# Designing a nanobody against a VRR-NUC domain protein

The target is a VRR-NUC domain-containing protein from Novosphingopyxis sp. YJ-S2-01, and the binder is a 126-residue nanobody.

Target sequence: MPREAPKGASEVEIQASCKKRVEASFDAIMVAVPNGGKRSRWAAAQAKREGMRKGFPDTVIIGGLRNRGKVAFVEFKASSSLSTEQRDLLTTLHEAGHQCGVFRSQDTLADKLVDWGWL

Starting nanobody: QVQLQESGGGLVQAGGSLRLSCAASGNIDSIAYLGWYRQAPGKERELVASITRRGITDYADSVKGRFTISRDNAKNTVYLQMNSLKPEDTAVYYCAARVVDWDGPDGGEPPVYDYWGQGTQVTVSS

A model of the two together, with the target as the first chain:
């Protein structure tokens, strides 16, 4: 089984609330990266050929004109730990200088966007 | 905590080869990458090569095409194959590990820890 565990129901709720908060409070959009879930071996092979990368962060937050050039890579977790693949990709992005974080609530995400200078 | 043990250094003639090994122990699942640094007398320590858990490599320009880093995850060991050695490669070579701890507080900046081996001398005679 070469896939990440499916996102749990509370993680989906965290992600949905974060999207609402980010797009309401910041000049930004939040875009889901569909890289999880169960697939047949055939469908998994097809997704990989299309460029799906196991462990890539759940979402990307992209700044509008008030946040020119800002991008953040965001993982959502309720209670589970990160997979090895998730840690490796987050680390790779972080060490390359990108804004990255693991969040369990909309409040902590919003606070971090303020700390990162998002408007 | 991570412990690093280097081996494989020594004296070699120019044009020769050496293979360095670095065995990692302790909290090895948290290692983001392993790498080799070197320090020649009177110079600053510099990156030679690094490798991530996924096998993504990076090399200093001065060693590209001559040195190869590889990783054996089953043995928790990283290797530096050094071919076509030159006198300017003479240095103490240090294994290094970087740990980025994503299990920290919700939304906080992850702590980053660097661990170093004791170093192994490589001497290339002309």

The site comprises a helix face running from Arg87 to Glu95, a strand from Cys100 to Phe103, the loop residue Leu82, and a second helix bearing Thr108, Lys112, Asp115 and Trp116. The starting nanobody meets it mainly through CDR3. Numbering is sequential along each chain and follows no antibody scheme.

All structures and binding effects here are computed, and only experiments could confirm them. Each variant is built on and compared with the baseline, the best design so far.

## 1. W102R/D103V/G104Y

With these three CDR3 mutations, predicted affinity falls. In the baseline, binder Trp102 lies against target Leu82, Leu90, Thr91, His94, Cys100 and Val102 and hydrogen-bonds to Thr91. Binder Asp103 forms a salt bridge with target Arg87, while Gly104 only grazes the target.

The variant has no reliable pose. Putting a charge on a largely nonpolar patch and removing a salt bridge could both hurt, but their effects cannot be separated.

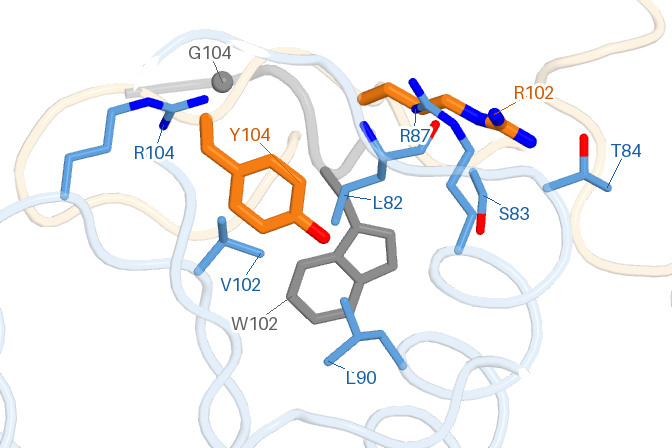
W102R and G104Y overlaid on the earlier pose near target Leu82, Arg87, Leu90 and Val102, with old side chains gray, new ones orange and target residues blue. The close-ups each come from a single predicted structure, whose polar contacts are dashed; a bond that most other predictions lack is treated as absent in the text.

## 2. T52I/D106S/P110Y

This variant is expected to be a weaker binder. Binder Thr52, in CDR2, has no steady contact to lose. In CDR3, Asp106 touches target Phe103 and hydrogen-bonds to Thr108 and the Arg104 backbone, and Pro110 rests on target His94.

No dependable pose emerges. Serine may be too short to keep those bonds, or tyrosine may fit poorly in place of proline, but neither is tested alone.

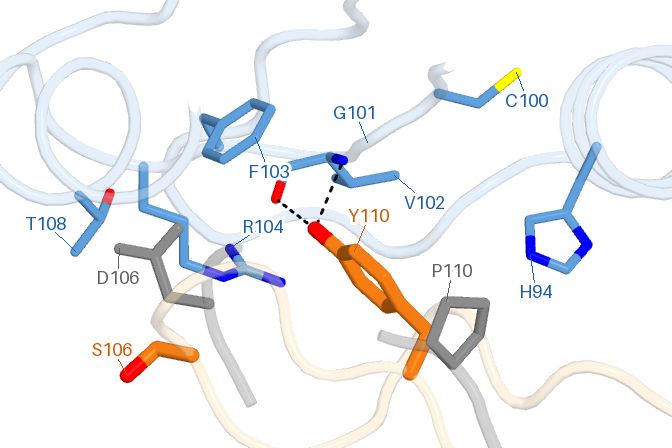
D106S and P110Y near target His94, Phe103, Arg104 and Thr108.

## 3. W102M

Predicted affinity is essentially unchanged, and the baseline stays. Methionine keeps the packing against target Leu90, Thr91 and His94, but gives up tryptophan's contacts with Leu82, Cys100 and Val102 and its hydrogen bond to Thr91.

Meanwhile, binder Asp103 gains contacts with target Ser81 and Leu82, including a hydrogen bond to the Leu82 backbone. A flexible hydrophobic side chain seems to cover enough of the patch, perhaps helped by its neighbor's adjustment.

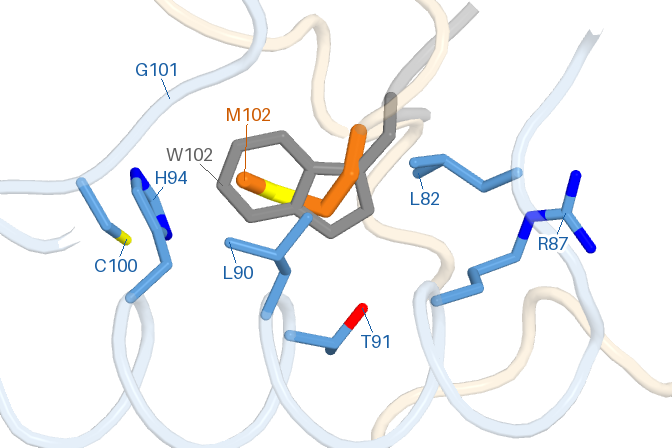
W102M among target Leu82, Leu90, Thr91, His94 and Cys100.

## 4. R54K

This CDR2 mutation is computed to be about neutral and is not kept. Binder Arg54 packs against target Asp88 but also sits near the positively charged target Arg53. Lysine loses the packing and retains the like-charge pairing, which suggests that the Asp88 contact contributes little.

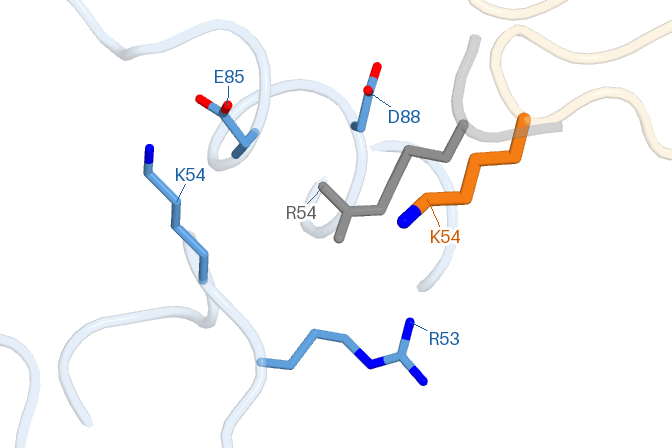
R54K near target Arg53, Lys54, Glu85 and Asp88.

## 5. W102T

Predicted affinity falls sharply. Tryptophan's broad contact across the target helix and strand gives way to a variant that cannot be placed with confidence. Since methionine is tolerated, the likely problem is that threonine is too short and polar to cover target Leu90 and its neighbors.

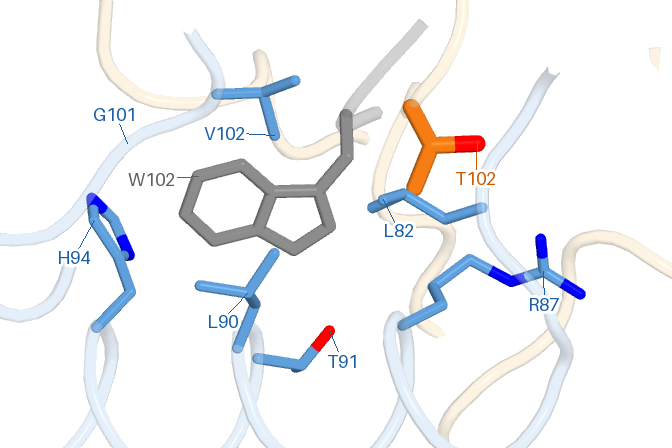
W102T beside target Leu82, Leu90, Thr91, His94 and Val102.

## 6. G107Y

The mutation is computed to be unfavorable. Binder Gly107, in CDR3, makes a backbone-to-backbone hydrogen bond with target Val102, and with tyrosine the pose becomes uncertain. Glycine can approach a strand closely and adopt backbone angles that other residues resist, so tyrosine may crowd the strand or distort the loop.

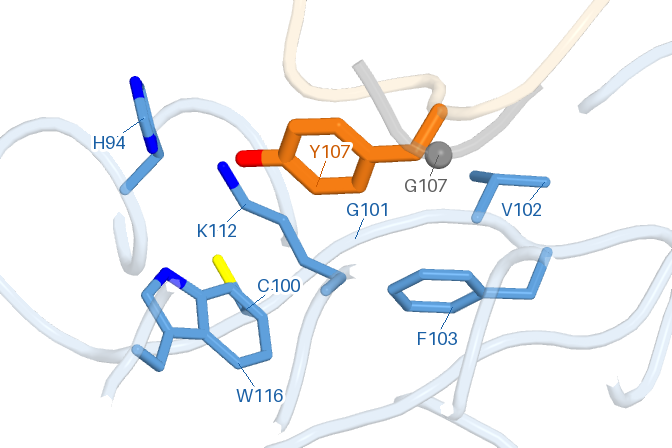
G107Y near target Cys100, Gly101, Val102 and Phe103.

## 7. Y33R/R53H/R54N

This variant is expected to be a stronger binder and becomes the baseline. In CDR1, Tyr33 only brushes target Glu95, whereas Arg33 forms a salt bridge with it, complementing the one that binder Arg98 makes in the starting design.

In CDR2, binder Arg53 has only faint contact with target Thr84 and Asp88. Its replacement, His53, packs against Asp88, Thr91 and Thr92 and hydrogen-bonds to Thr92. Asn54 just reaches Thr92, giving up the Asp88 packing but removing the positive charge near target Arg53. All three changes could plausibly help, so the credit belongs to the set.

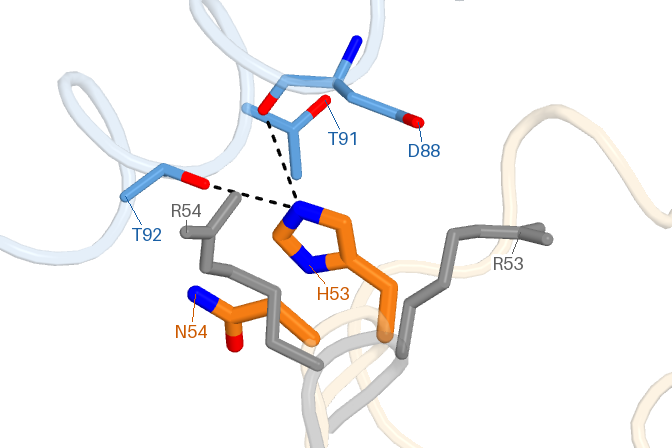
R53H and R54N near target Asp88, Thr91 and Thr92, with the old binder overlaid on the new pose.

## 8. W102E

Glutamate here is computed to be strongly unfavorable. Binder Trp102, which now also touches target Gly101, is lost, and no trustworthy pose remains. Burying a carboxylate against target Leu82, Leu90 and Val102 would strip away its water with little compensation. Together with methionine and threonine, this points to a need for hydrophobic bulk.

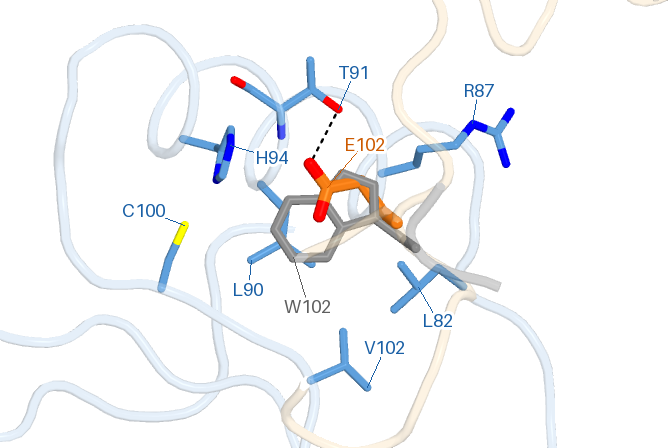
W102E among target Leu82, Leu90, Thr91, His94 and Val102.

## 9. P110L

Predicted affinity falls with this CDR3 mutation. Leucine rests on target His94 just as proline does, and binder Asp103 even gains a hydrogen bond to the target Leu82 backbone. The contacts therefore do not explain the result. One possibility is that proline's rigid ring helps hold the loop in shape.

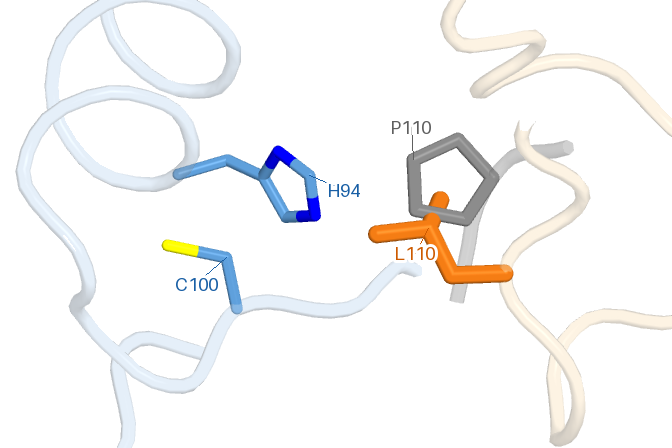
P110L beside target His94 and Cys100.

## 10. G104R

Predicted affinity rises, and the mutation joins the baseline. Binder Gly104 only grazes target Arg104, and the new arginine has no persistent target contact, so no direct interaction accounts for the gain. Replacing glycine might restrict CDR3's flexibility, though that is conjecture.

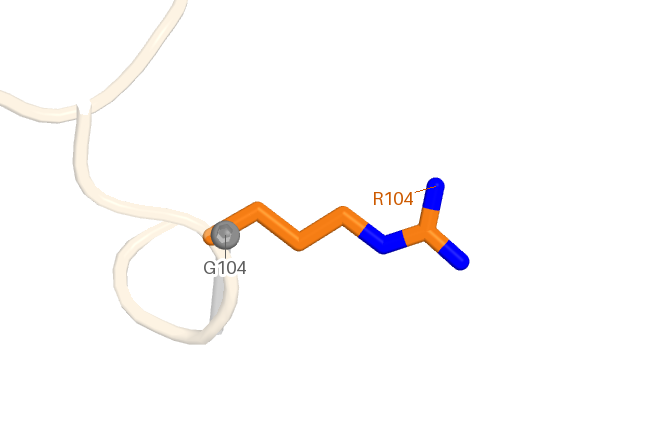
G104R, with no target residue close enough to be drawn.

## 11. G108Y

This variant is expected to be a much weaker binder. In the current baseline, it is binder Gly108 that makes the backbone hydrogen bond to target Val102. Tyrosine loses that bond and makes only glancing contact with target Lys112.

The disruption spreads: binder Glu109 stops packing against target Lys112 and Trp116, and binder Trp102 loses target Gly101. The bulky ring probably pushes this stretch of CDR3 away from the strand.

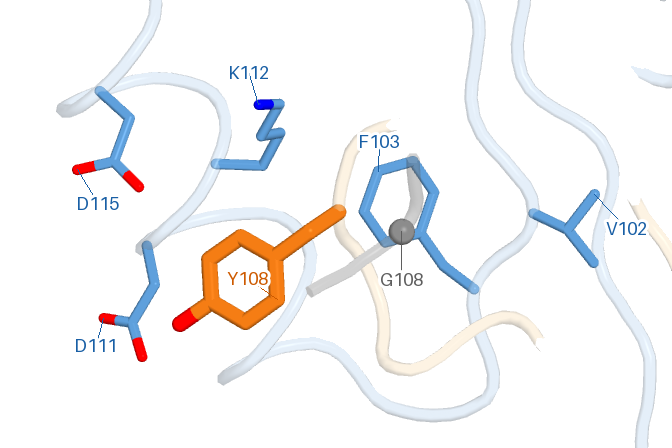
G108Y near target Val102, Phe103, Lys112 and Asp115.

## 12. V100Y/D103Y/G108R

Together, these CDR3 mutations are computed to be strongly unfavorable. Binder Val100 only skims target His94 and Glu95, whereas Tyr100 packs against both and Thr91 and hydrogen-bonds to Glu95. However, Tyr103 trades the salt bridge with target Arg87 for a faint touch on target Arg104, and Arg108 loses the Val102 bond without finding a steady partner.

Elsewhere, binder Ala32 shifts from target Glu95 to Thr91. Binder His53 gains Thr84 but loses its Thr91 packing and Thr92 hydrogen bond. Losing Gly108 is a plausible cause, given G108Y, but no mutation is isolated here.

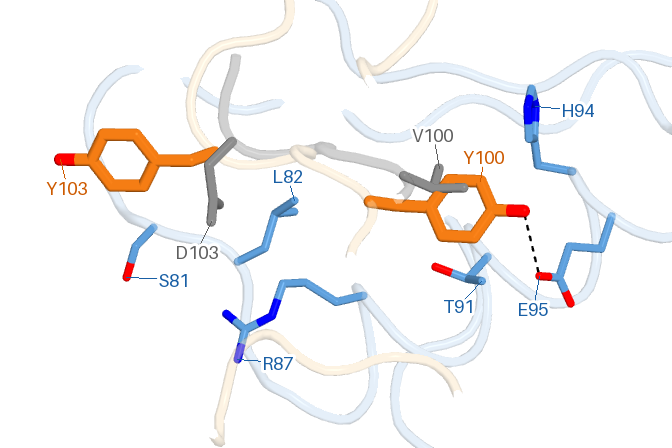
V100Y and D103Y near target Arg87, Thr91, His94 and Glu95.

## 13. D29T

This CDR1 mutation is computed to be favorable and is carried forward. Both aspartate and threonine make only marginal contact with target Arg87, so the contacts offer no explanation. Removing a negative charge near an arginine would not normally help, and the effect may be indirect, perhaps through the shape of CDR1.

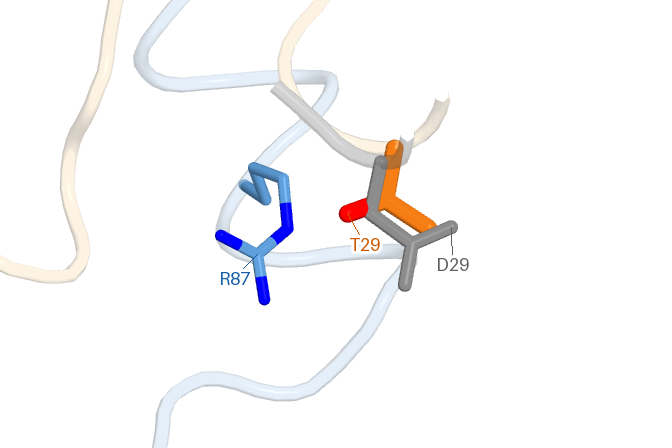
D29T near target Arg87.

## 14. D103E

Predicted affinity falls, and aspartate stays. Either acid forms the salt bridge with target Arg87, so the contacts do not distinguish them. Glutamate's extra methylene may make the geometry less comfortable or cost more flexibility on binding.

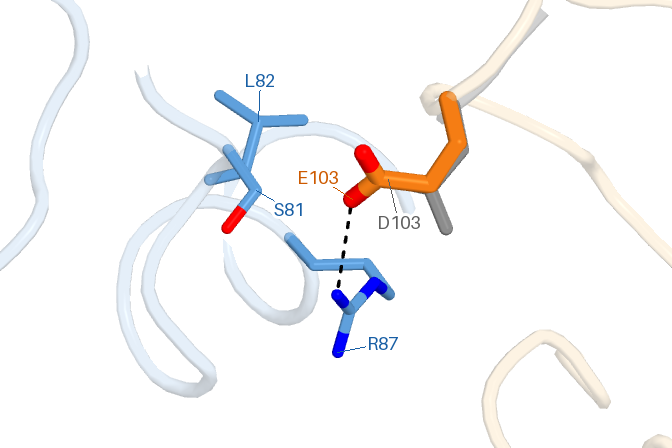
D103E near target Ser81, Leu82 and Arg87.

## 15. V112S

Serine at this CDR3 position is expected to give a weaker binder. Binder Val112 lightly touches target His94, while serine has no steady target contact. So small a loss hardly explains the result, and valine may also support the loop's own packing.

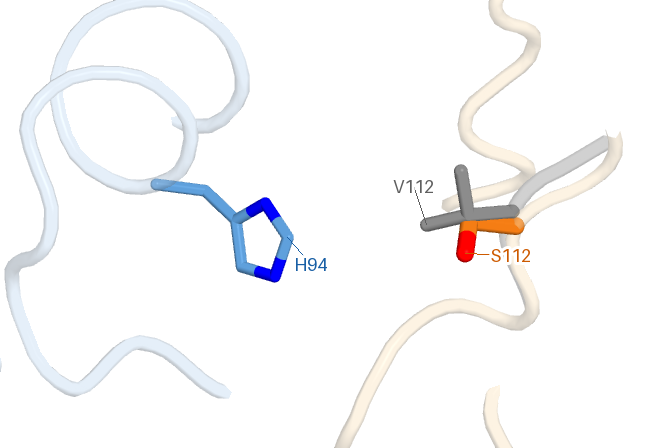
V112S near target His94.

## The best design

The best design is variant 13, carrying D29T/Y33R/R53H/R54N/G104R. It is expected to be a much stronger binder than the starting nanobody, and its interface is modelled with confidence.

Final nanobody: QVQLQESGGGLVQAGGSLRLSCAASGNITSIARLGWYRQAPGKERELVASITHNGITDYADSVKGRFTISRDNAKNTVYLQMNSLKPEDTAVYYCAARVVDWDRPDGGEPPVYDYWGQGTQVTVSS

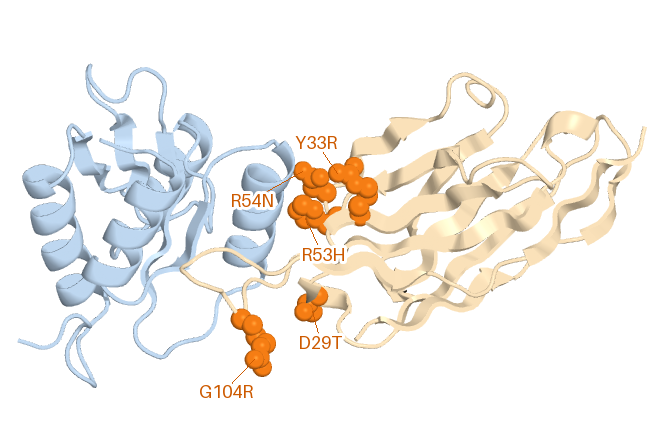
The final complex, with the target pale blue, the binder pale orange and side chains that differ from the start shown as orange spheres.

## What this target wants

The predictions favor a large hydrophobic side chain at binder position 102, covering the patch around target Leu90 and His94. Tryptophan reaches across to the strand and hydrogen-bonds to Thr91, while methionine does about as well with fewer contacts.

Around that center, the favored design pairs opposite charges: binder Arg33 and Arg98 with target Glu95, binder Asp103 with Arg87, and binder Glu109 with Lys112, although Glu109 also lies near the like-charged Asp115. Binder His53 adds packing and hydrogen bonds at target Asp88 and Thr92, with neutral Asn54 beside it, a pair tested only together with Arg33.

The predictions also favor glycine at binder positions 107 and 108, where the backbone meets target Val102, along with Pro110 and Val112 near His94. Thr29 and Arg104 on the binder are preferred for reasons the contacts do not reveal. The changes to avoid, by these estimates, are short polar or charged residues at 102, bulk at 107 or 108, and a longer acid at 103.